# Side-chain swaps in a minibinder against archaeal peptidyl-tRNA hydrolase

The target was an archaeal peptidyl-tRNA hydrolase, an enzyme that frees tRNA from attached peptides. Its binding site here centred on a helix bearing small and hydrophobic side chains, bordered by charged residues and by parts of nearby strands, loops and another helix.

Target sequence: MKQAIVARTDIGMGQGKLAAQVAHASLSAYEKADSQLRRQWKDGGQKKVVLKGESERQLHELAEIADSDGIPNALVRDAGHTQLEPGTVTALAVGPAADDRVDRVTGDLSLF

Starting sequence of the 94-residue minibinder: SKKEEKLYKKIFEELKKRKKERKKSKQGAYSVVDVALAVADDFEDMFEEFSKDYSEEEVKEAFKAALKVLYDEEFVEGMDEFIDAYLEEKRKNQ

Predicted structure:
Amino acid sequence: MKQAIVARTDIGMGQGKLAAQVAHASLSAYEKADSQLRRQWKDGGQKKVVLKGESERQLHELAEIADSDGIPNALVRDAGHTQLEPGTVTALAVGPAADDRVDRVTGDLSLF
Amino acid sequence: SKKEEKLYKKIFEELKKRKKERKKSKQGAYSVVDVALAVADDFEDMFEEFSKDYSEEEVKEAFKAALKVLYDEEFVEGMDEFIDAYLEEKRKNQ
Repeated sequence: MKQAIVARTDIGMGQGKLAAQVAHASLSAYEKADSQLRRQWKDGGQKKVVLKGESERQLHELAEIADSDGIPNALVRDAGHTQLEPGTVTALAVGPAADDRVDRVTGDLSLF
Repeated sequence: SKKEEKLYKKIFEELKKRKKERKKSKQGAYSVVDVALAVADDFEDMFEEFSKDYSEEEVKEAFKAALKVLYDEEFVEGMDEFIDAYLEEKRKNQ
């Protein structure tokens, strides 16, 4: 089991903001998983991988794929409002879920 | 207070220990994102442990105070946002 976090690399987030957004996405997707899935992932060591995201549209497309496959996922937005657009999507977490299911959503993305 | 000071010291020493251990690990040395995910786990662990004897606010403030000593300001600001999100999610799920 694993969780993949897709963090945008195209918008110039400071490292503190990036850290916050990734941690928040991880938590939000975890809270959407059912209790058995949450327990299995925690017991298995909470494997996380962080991947490069290229655009807000890409993250939305990946979220739609995860939704259609019934995979817990969460998009997060910057609450600080220092970006060009209010509520800029900054990260997506996919999973926790079986490795092959997560890979079907995010498997061709580059590691962060 | 002496109670709050005791809590701070316990949290500080544990965070300092974990930070030192991460510096020795090749896997923990390469990305601020990896460090942030690890510190988020630290908060979850310590919040669960210390909420038995301390209030939510006491644990939050002690943890943030320790982070300010151990990590740079930008990182601490980021983790503060995470901590607030974590506590809000906990309240919704109760």

All structures were predicted, and all binding outcomes were computed from them rather than measured.

At the start, binder helix 2 laid Val32, Val33, Ala36 and Leu37 against a surface including target Gln15, Ala19, Val22 and Val50, while its Asp41 and Glu44 paired with target Lys48 and Lys42. Binder helix 4 followed the target from Gln15 to Glu31. Each mutant was made from, and compared with, the best design so far, called the working design.

## Binder helices 2 and 4 along the central target helix

Engineered into the starting design, the E81W, Y86W and N93H swaps loosened predicted binding. Binder Glu81 had formed a salt bridge with target Lys17, Tyr86 had rested on target Leu27, and Asn93 had hydrogen-bonded to target Glu31. The mutant could not be placed reliably on the target, so its contacts, and the share of each swap in the loss, remained unknown.

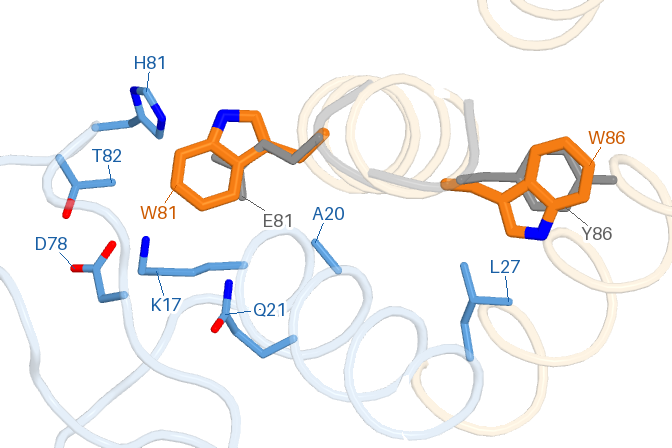
E81W and Y86W near target Lys17, Ala20, Gln21 and Leu27, with old side chains in gray, new ones in orange and target residues in blue. Here and below, any dashes link polar atoms that lie close in one sampled model; the description keeps to bonds found in a majority of the models.

The E81Q and Y86G pair weakened the modelled interaction. Glutamine removed the charge facing target Lys17, and glycine removed the ring covering target Leu27 while probably making the helix less stable. Either could have mattered, but the bound arrangement was too uncertain to interpret.

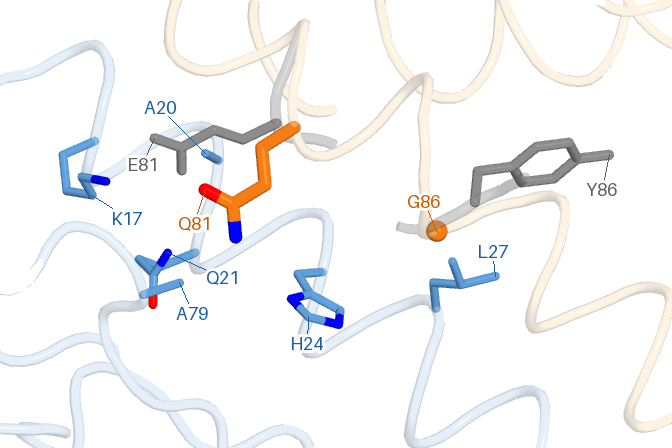
E81Q and Y86G, laid onto the earlier design's pose, with target Lys17, Ala20, His24 and Leu27.

The V33I mutant was compared with the working design, and its predicted binding was judged about equivalent. The larger side chain stayed against target Val22, Val50 and Phe112 and exchanged Leu18 for Ala19. Elsewhere, binder Glu74 lost its hydrogen bonds to the target backbone, and binder Glu81 traded its salt bridge with target Lys17 for a hydrogen bond to Gln21. The starting design was retained.

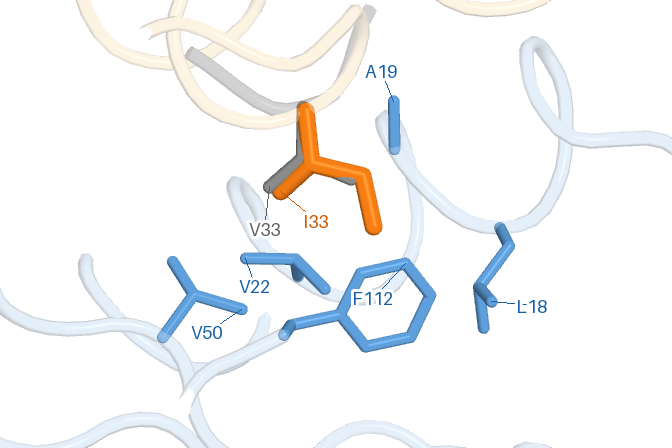
V33I among target Leu18, Ala19, Val22, Val50 and Phe112.

Introduced together, A85S and Y86W tightened predicted binding greatly. Binder Ser85 hydrogen-bonded to target His24, which alanine had only leaned against, and Trp86 spread over target His24, Leu27 and Glu31, where tyrosine had reached Leu27 alone. Helix 2 also gained contacts with target Ile5, Ala23 and Leu27. The broad indole plausibly covered this helix face more completely, although neither swap was tested alone. Both entered the working design.

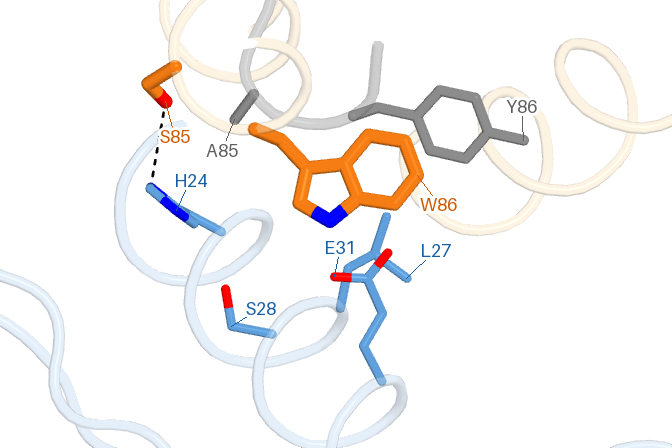
A85S and Y86W beside target His24, Leu27, Ser28 and Glu31.

The main finding for M79I, E81D and W86Y was that together they sharply weakened the computed interaction. No dependable model of the complex emerged. The swaps put a β-branched residue where binder Met79 had touched target Ala19, shortened the acid facing target Lys17 and withdrew the new tryptophan, so several causes were possible.

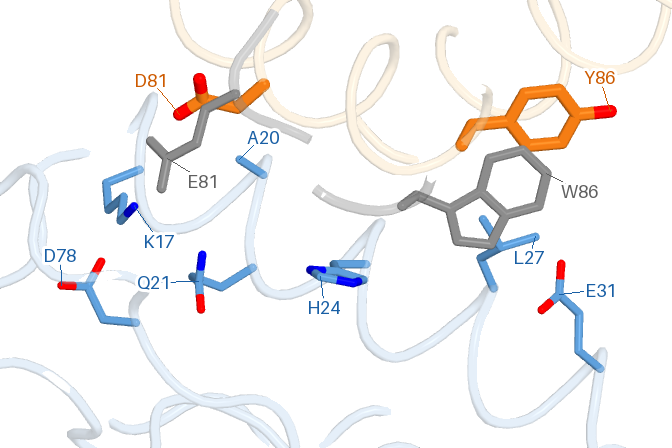
E81D and W86Y with target Lys17, Ala20, His24, Leu27 and Glu31.

The A36F mutant was set against the working design, and its predicted binding was judged far worse. Binder Ala36 had sat directly against target Ala19. Facing alanines let helices approach closely, so there was probably no room for a phenyl ring, though the mutant's position was too uncertain to confirm a clash.

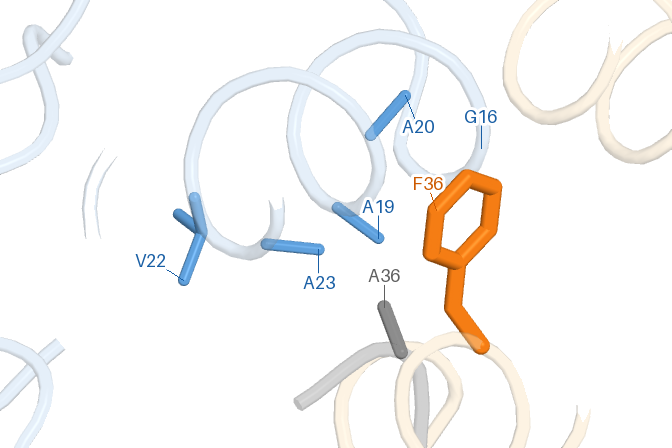
A36F opposite target Gly16, Ala19, Ala20, Val22 and Ala23.

Built into the working design, L37I and E89Q loosened predicted binding severely. Binder Leu37 had contacted target Ile5, Val22 and Lys48, and binder Glu89 had hydrogen-bonded to target His24 and Ser28. A changed hydrophobic shape or the loss of a charged acceptor could have disturbed these contacts, but there was no trustworthy structure to distinguish the two.

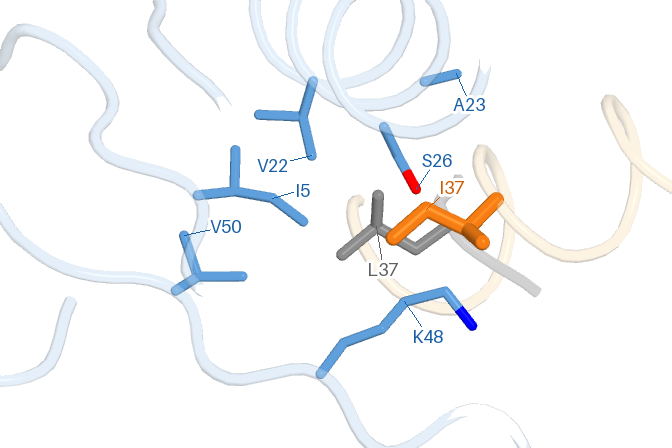
L37I among target Ile5, Val22, Ser26 and Lys48.

## The flanks at target Gly16 and Trp41

The E74D swap weakened the predicted interaction. Binder Glu74 had hydrogen-bonded to the backbone of target Gln15 and Gly16, whereas the shorter aspartate reached only Gly16. The bond from binder Ser85 to target His24 also disappeared. Reduced reach was at most a partial explanation, since the V33I mutant had lost these backbone bonds without an evident penalty.

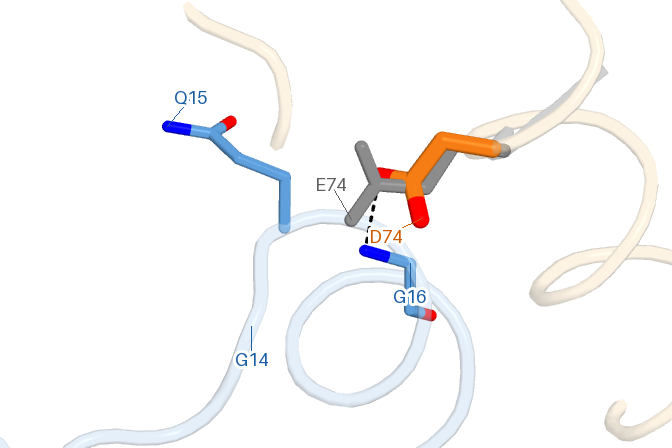
E74D beside target Gly14, Gln15 and Gly16.

The D41L mutant was assessed against the working design, and its computed binding came out worse. Leucine gave up the salt bridge to target Lys48 and instead touched target Tyr30, Trp41 and Gln46. That packing apparently did not repay the lost charge pair.

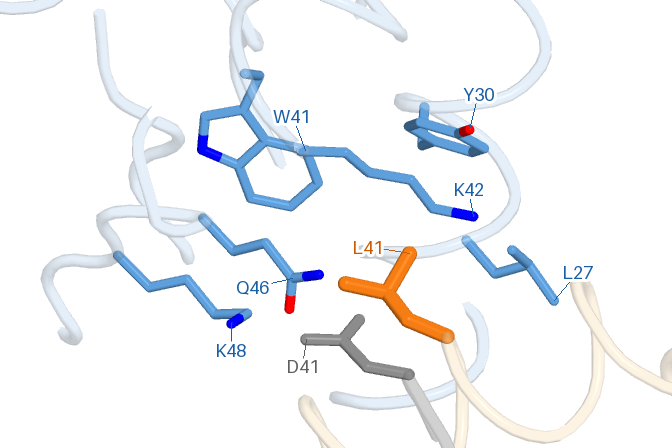
D41L near target Tyr30, Trp41, Gln46 and Lys48.

Engineered into the same position, D41F tightened predicted binding and was carried forward. Phenylalanine also gave up the salt bridge, but it lay against target Ser26, Leu27, Tyr30, Trp41, Lys42 and Lys48. Aromatic rings and the hydrocarbon stems of lysines make good surroundings for a phenyl group, which seemed to fill this patch more fully than leucine had. The gain came despite loss of the hydrogen bond between binder Ser85 and target His24.

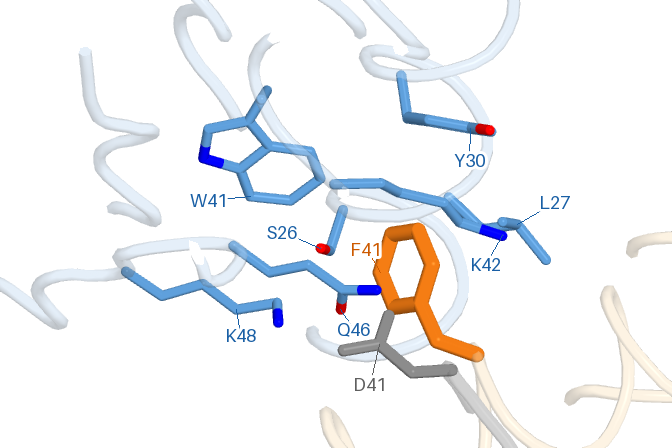
D41F among target Ser26, Leu27, Tyr30, Trp41, Lys42 and Lys48.

## The target surface around Val50, Lys17 and Lys42

Together, V33I and S51E left the modelled interaction essentially alone, and neither was kept. Binder Ile33 gained target Ala19 and Phe112 at the expense of Leu18 and Val50, while binder Glu74 again let go of the target backbone. Binder position 51 made no lasting contact as either serine or glutamate.

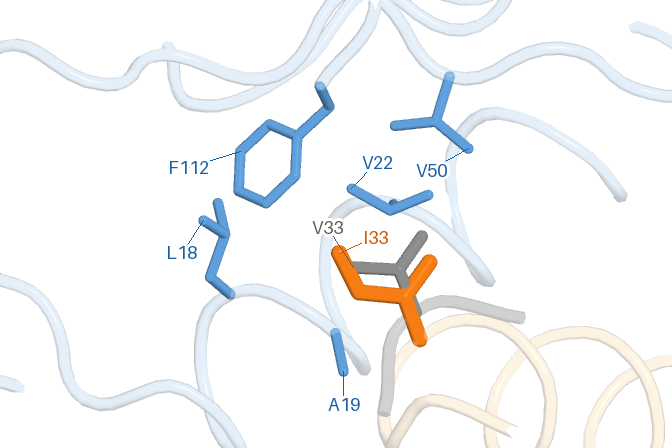
V33I with target Leu18, Ala19, Val22, Val50 and Phe112.

The mutant combining D34P, L37I and F41M was judged about equal to the working design in predicted binding and was not adopted. Binder Pro34 made a new contact with target Val50, and Ile37 kept leucine's partners while adding target Ser26. Binder Met41 covered much the same patch as phenylalanine, including target Ser26 and Leu27, suggesting that a long, flexible side chain could stand in for the ring. The tolerance of L37I here cast suspicion on E89Q in the earlier pair, although the backgrounds differed.

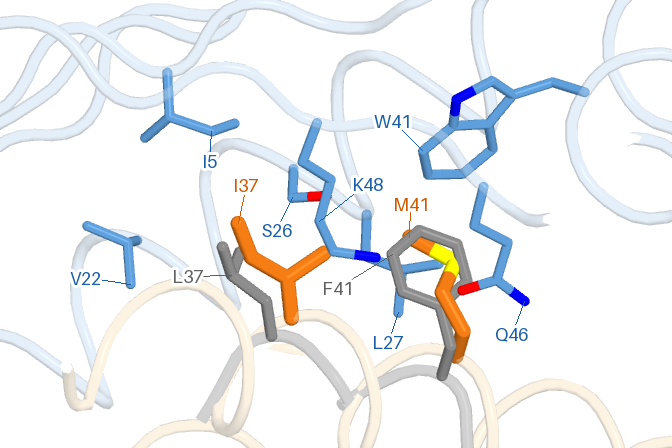
F41M and L37I with target Ile5, Val22, Ser26, Leu27, Trp41 and Lys48.

Placed in the working design, V32P, E44L and E81D loosened predicted binding greatly. Binder Pro32 still touched target Gln15, though proline can strain a helix. Leu44 lay against target Leu27 and Tyr30 but could not pair with Lys42. Binder Asp81 kept the salt bridge to target Lys17, yet lost glutamate's packing against Lys17 and Ala20 and its hydrogen bond to Gln21. Binder Lys90 also parted from target Glu31. The decline could not be assigned to any single swap.

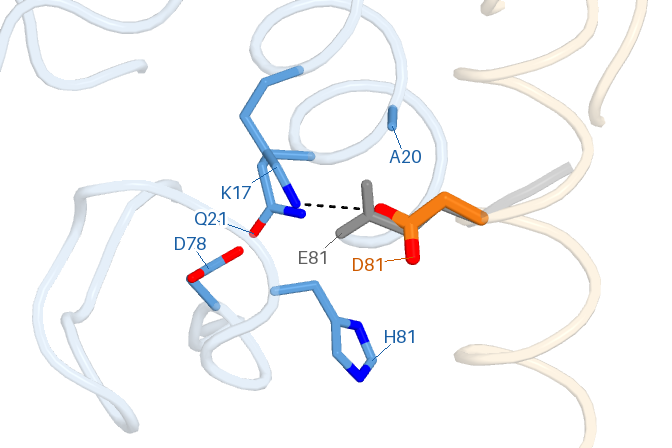
E81D near target Lys17, Ala20, Gln21 and Asp78.

The E44D and D45Y pair left the computed interaction about where it was and was set aside. Both original binder acids had formed salt bridges with target Lys42, and neither replacement did. Asp44 stayed against target Leu27, close to the like charge of Glu31, while Tyr45 found no consistent partner. Those salt bridges therefore seemed dispensable, unless changes such as the restored bond from binder Ser85 to target His24 compensated.

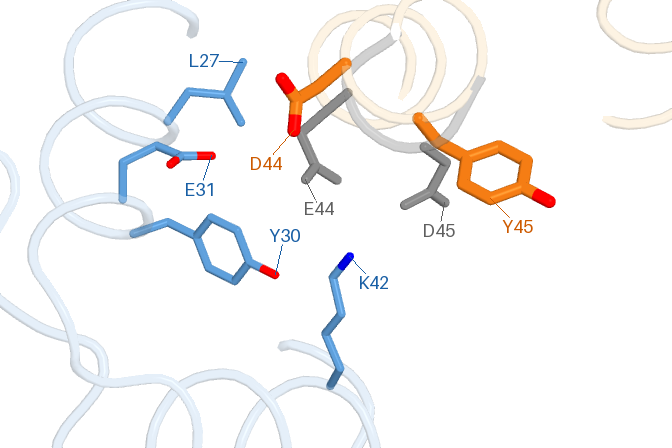
E44D and D45Y beside target Leu27, Tyr30, Glu31 and Lys42.

The mutant carrying V33I, G78F and F82M was compared with the working design, and its predicted binding was judged better. Binder Gly78 had only grazed the target, whereas Phe78 rested against target Gly16 and Lys17. Met82 retained target Ala20, His24 and Leu27 but not Ala23, and Ile33 contacted target Ala19, Val50 and Phe112. A glycine leaves the target backbone exposed, which may have offered the new ring a flat surface. V33I had been neutral before, hinting that the helix 4 swaps mattered more, but neither was isolated. All three were carried forward.

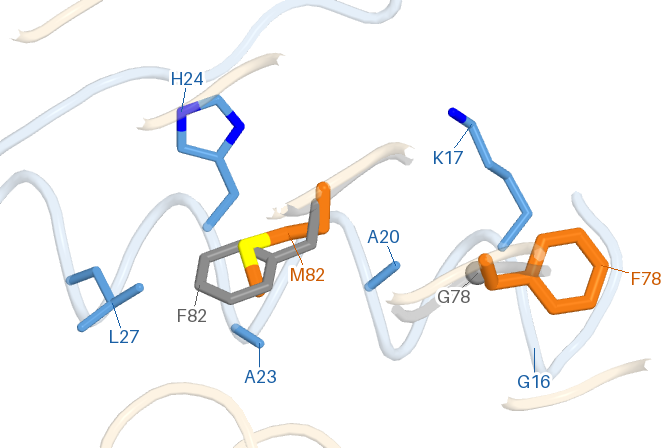
G78F and F82M along target Gly16, Lys17, Ala20, Ala23, His24 and Leu27.

## Binder helix 2 beside target Leu27 and Tyr30

Introduced into this working design, F41I loosened predicted binding. Isoleucine touched only target Trp41 and Gln46, giving up the ring's contacts with Ser26, Leu27, Tyr30 and Lys48. Like leucine, it appeared too short to span the patch that phenylalanine and methionine had covered.

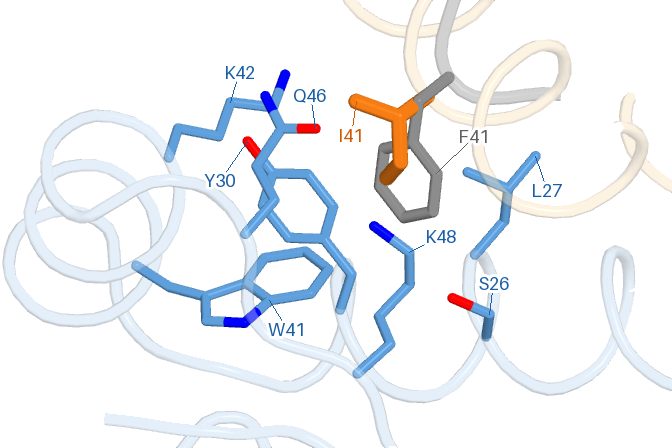
F41I among target Ser26, Leu27, Tyr30, Trp41, Gln46 and Lys48.

The effect of A40I was to weaken the modelled interaction. Isoleucine kept alanine's contact with target Leu27 and added Ala23, but binder Met82 lost its hold on that same leucine. The extra bulk may have crowded a spot where both binder helices converged, so that a local gain cost packing nearby.

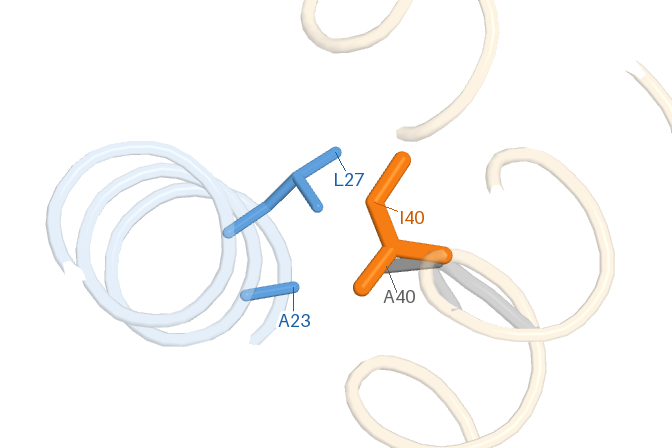
A40I opposite target Ala23 and Leu27.

The D45E mutant was judged roughly equivalent in predicted binding, and the working design stayed unchanged. Both acids formed a salt bridge with target Lys42, whose flexible side chain presumably accommodated the difference in length.

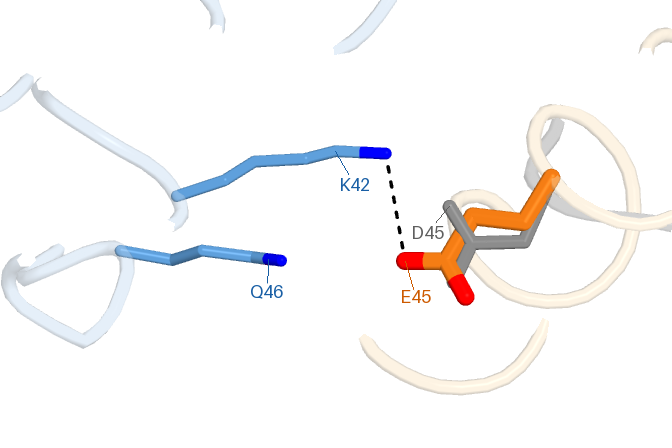
D45E beside target Lys42 and Gln46.

Engineered into the working design, E44K loosened predicted binding severely. Lysine still lay against target Leu27 and Tyr30 and also touched Glu31, but it replaced the salt bridge to target Lys42 with a close approach of positive charges. Binder Ala40 and Met82 lost contact with target Leu27, and binder Phe41 with target Lys48. Since the Asp44 mutant had tolerated losing the bridge, repulsion and disturbed packing were the likelier causes.

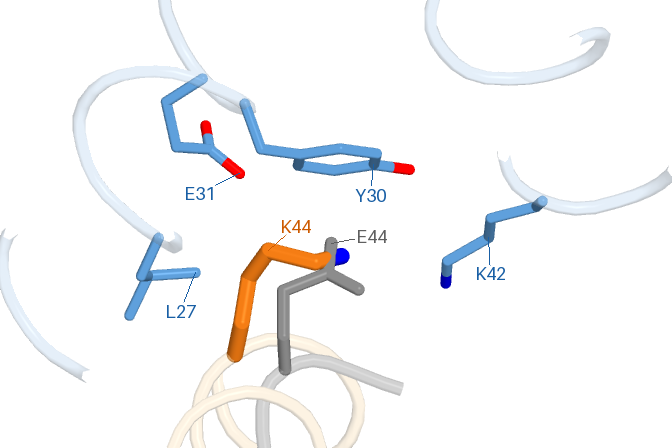
E44K near target Leu27, Tyr30, Glu31 and Lys42.

## The whole interface

The best design overall carried V33I, D41F, G78F, F82M, A85S and Y86W. It was predicted to bind far better than the starting design, and its interface was modelled with confidence.

Final sequence: SKKEEKLYKKIFEELKKRKKERKKSKQGAYSVIDVALAVAFDFEDMFEEFSKDYSEEEVKEAFKAALKVLYDEEFVEFMDEMIDSWLEEKRKNQ

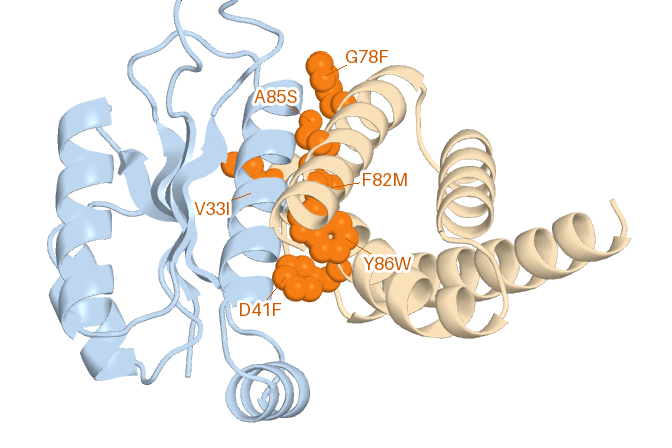
The final complex, with the target in pale blue, the binder in pale orange and side chains that differ from the start as orange spheres.

The predictions favored broad hydrophobic coverage of the central target helix, especially around Leu27. The clearest single-swap evidence came from binder position 41, where phenylalanine stretched from target Ser26 and Leu27 to Tyr30 and Trp41. Methionine was tolerated there in combination, while leucine and isoleucine fell short. On binder helix 4, the favored residues arrived in groups: Trp86 with Ser85 near target His24, then Phe78 over target Gly16 with Met82 alongside. Medium aliphatic side chains suited binder positions 33 and 37, near target Val50 and Val22.

Around this core, the predictions favored an acid at binder position 44, beside target Lys42, and accepted either acid at 45. They preferred glutamate to aspartate at binder position 74, although it was not among the final contacts. They also supported keeping binder Glu81 opposite target Lys17 and binder Glu89 opposite target His24 and Ser28, with the caveat that these were only ever replaced alongside other residues. The changes they most clearly disfavored were a positive charge at binder position 44 and added bulk at binder Ala36 and, less severely, Ala40, where small side chains appeared to let the helices sit close to the target.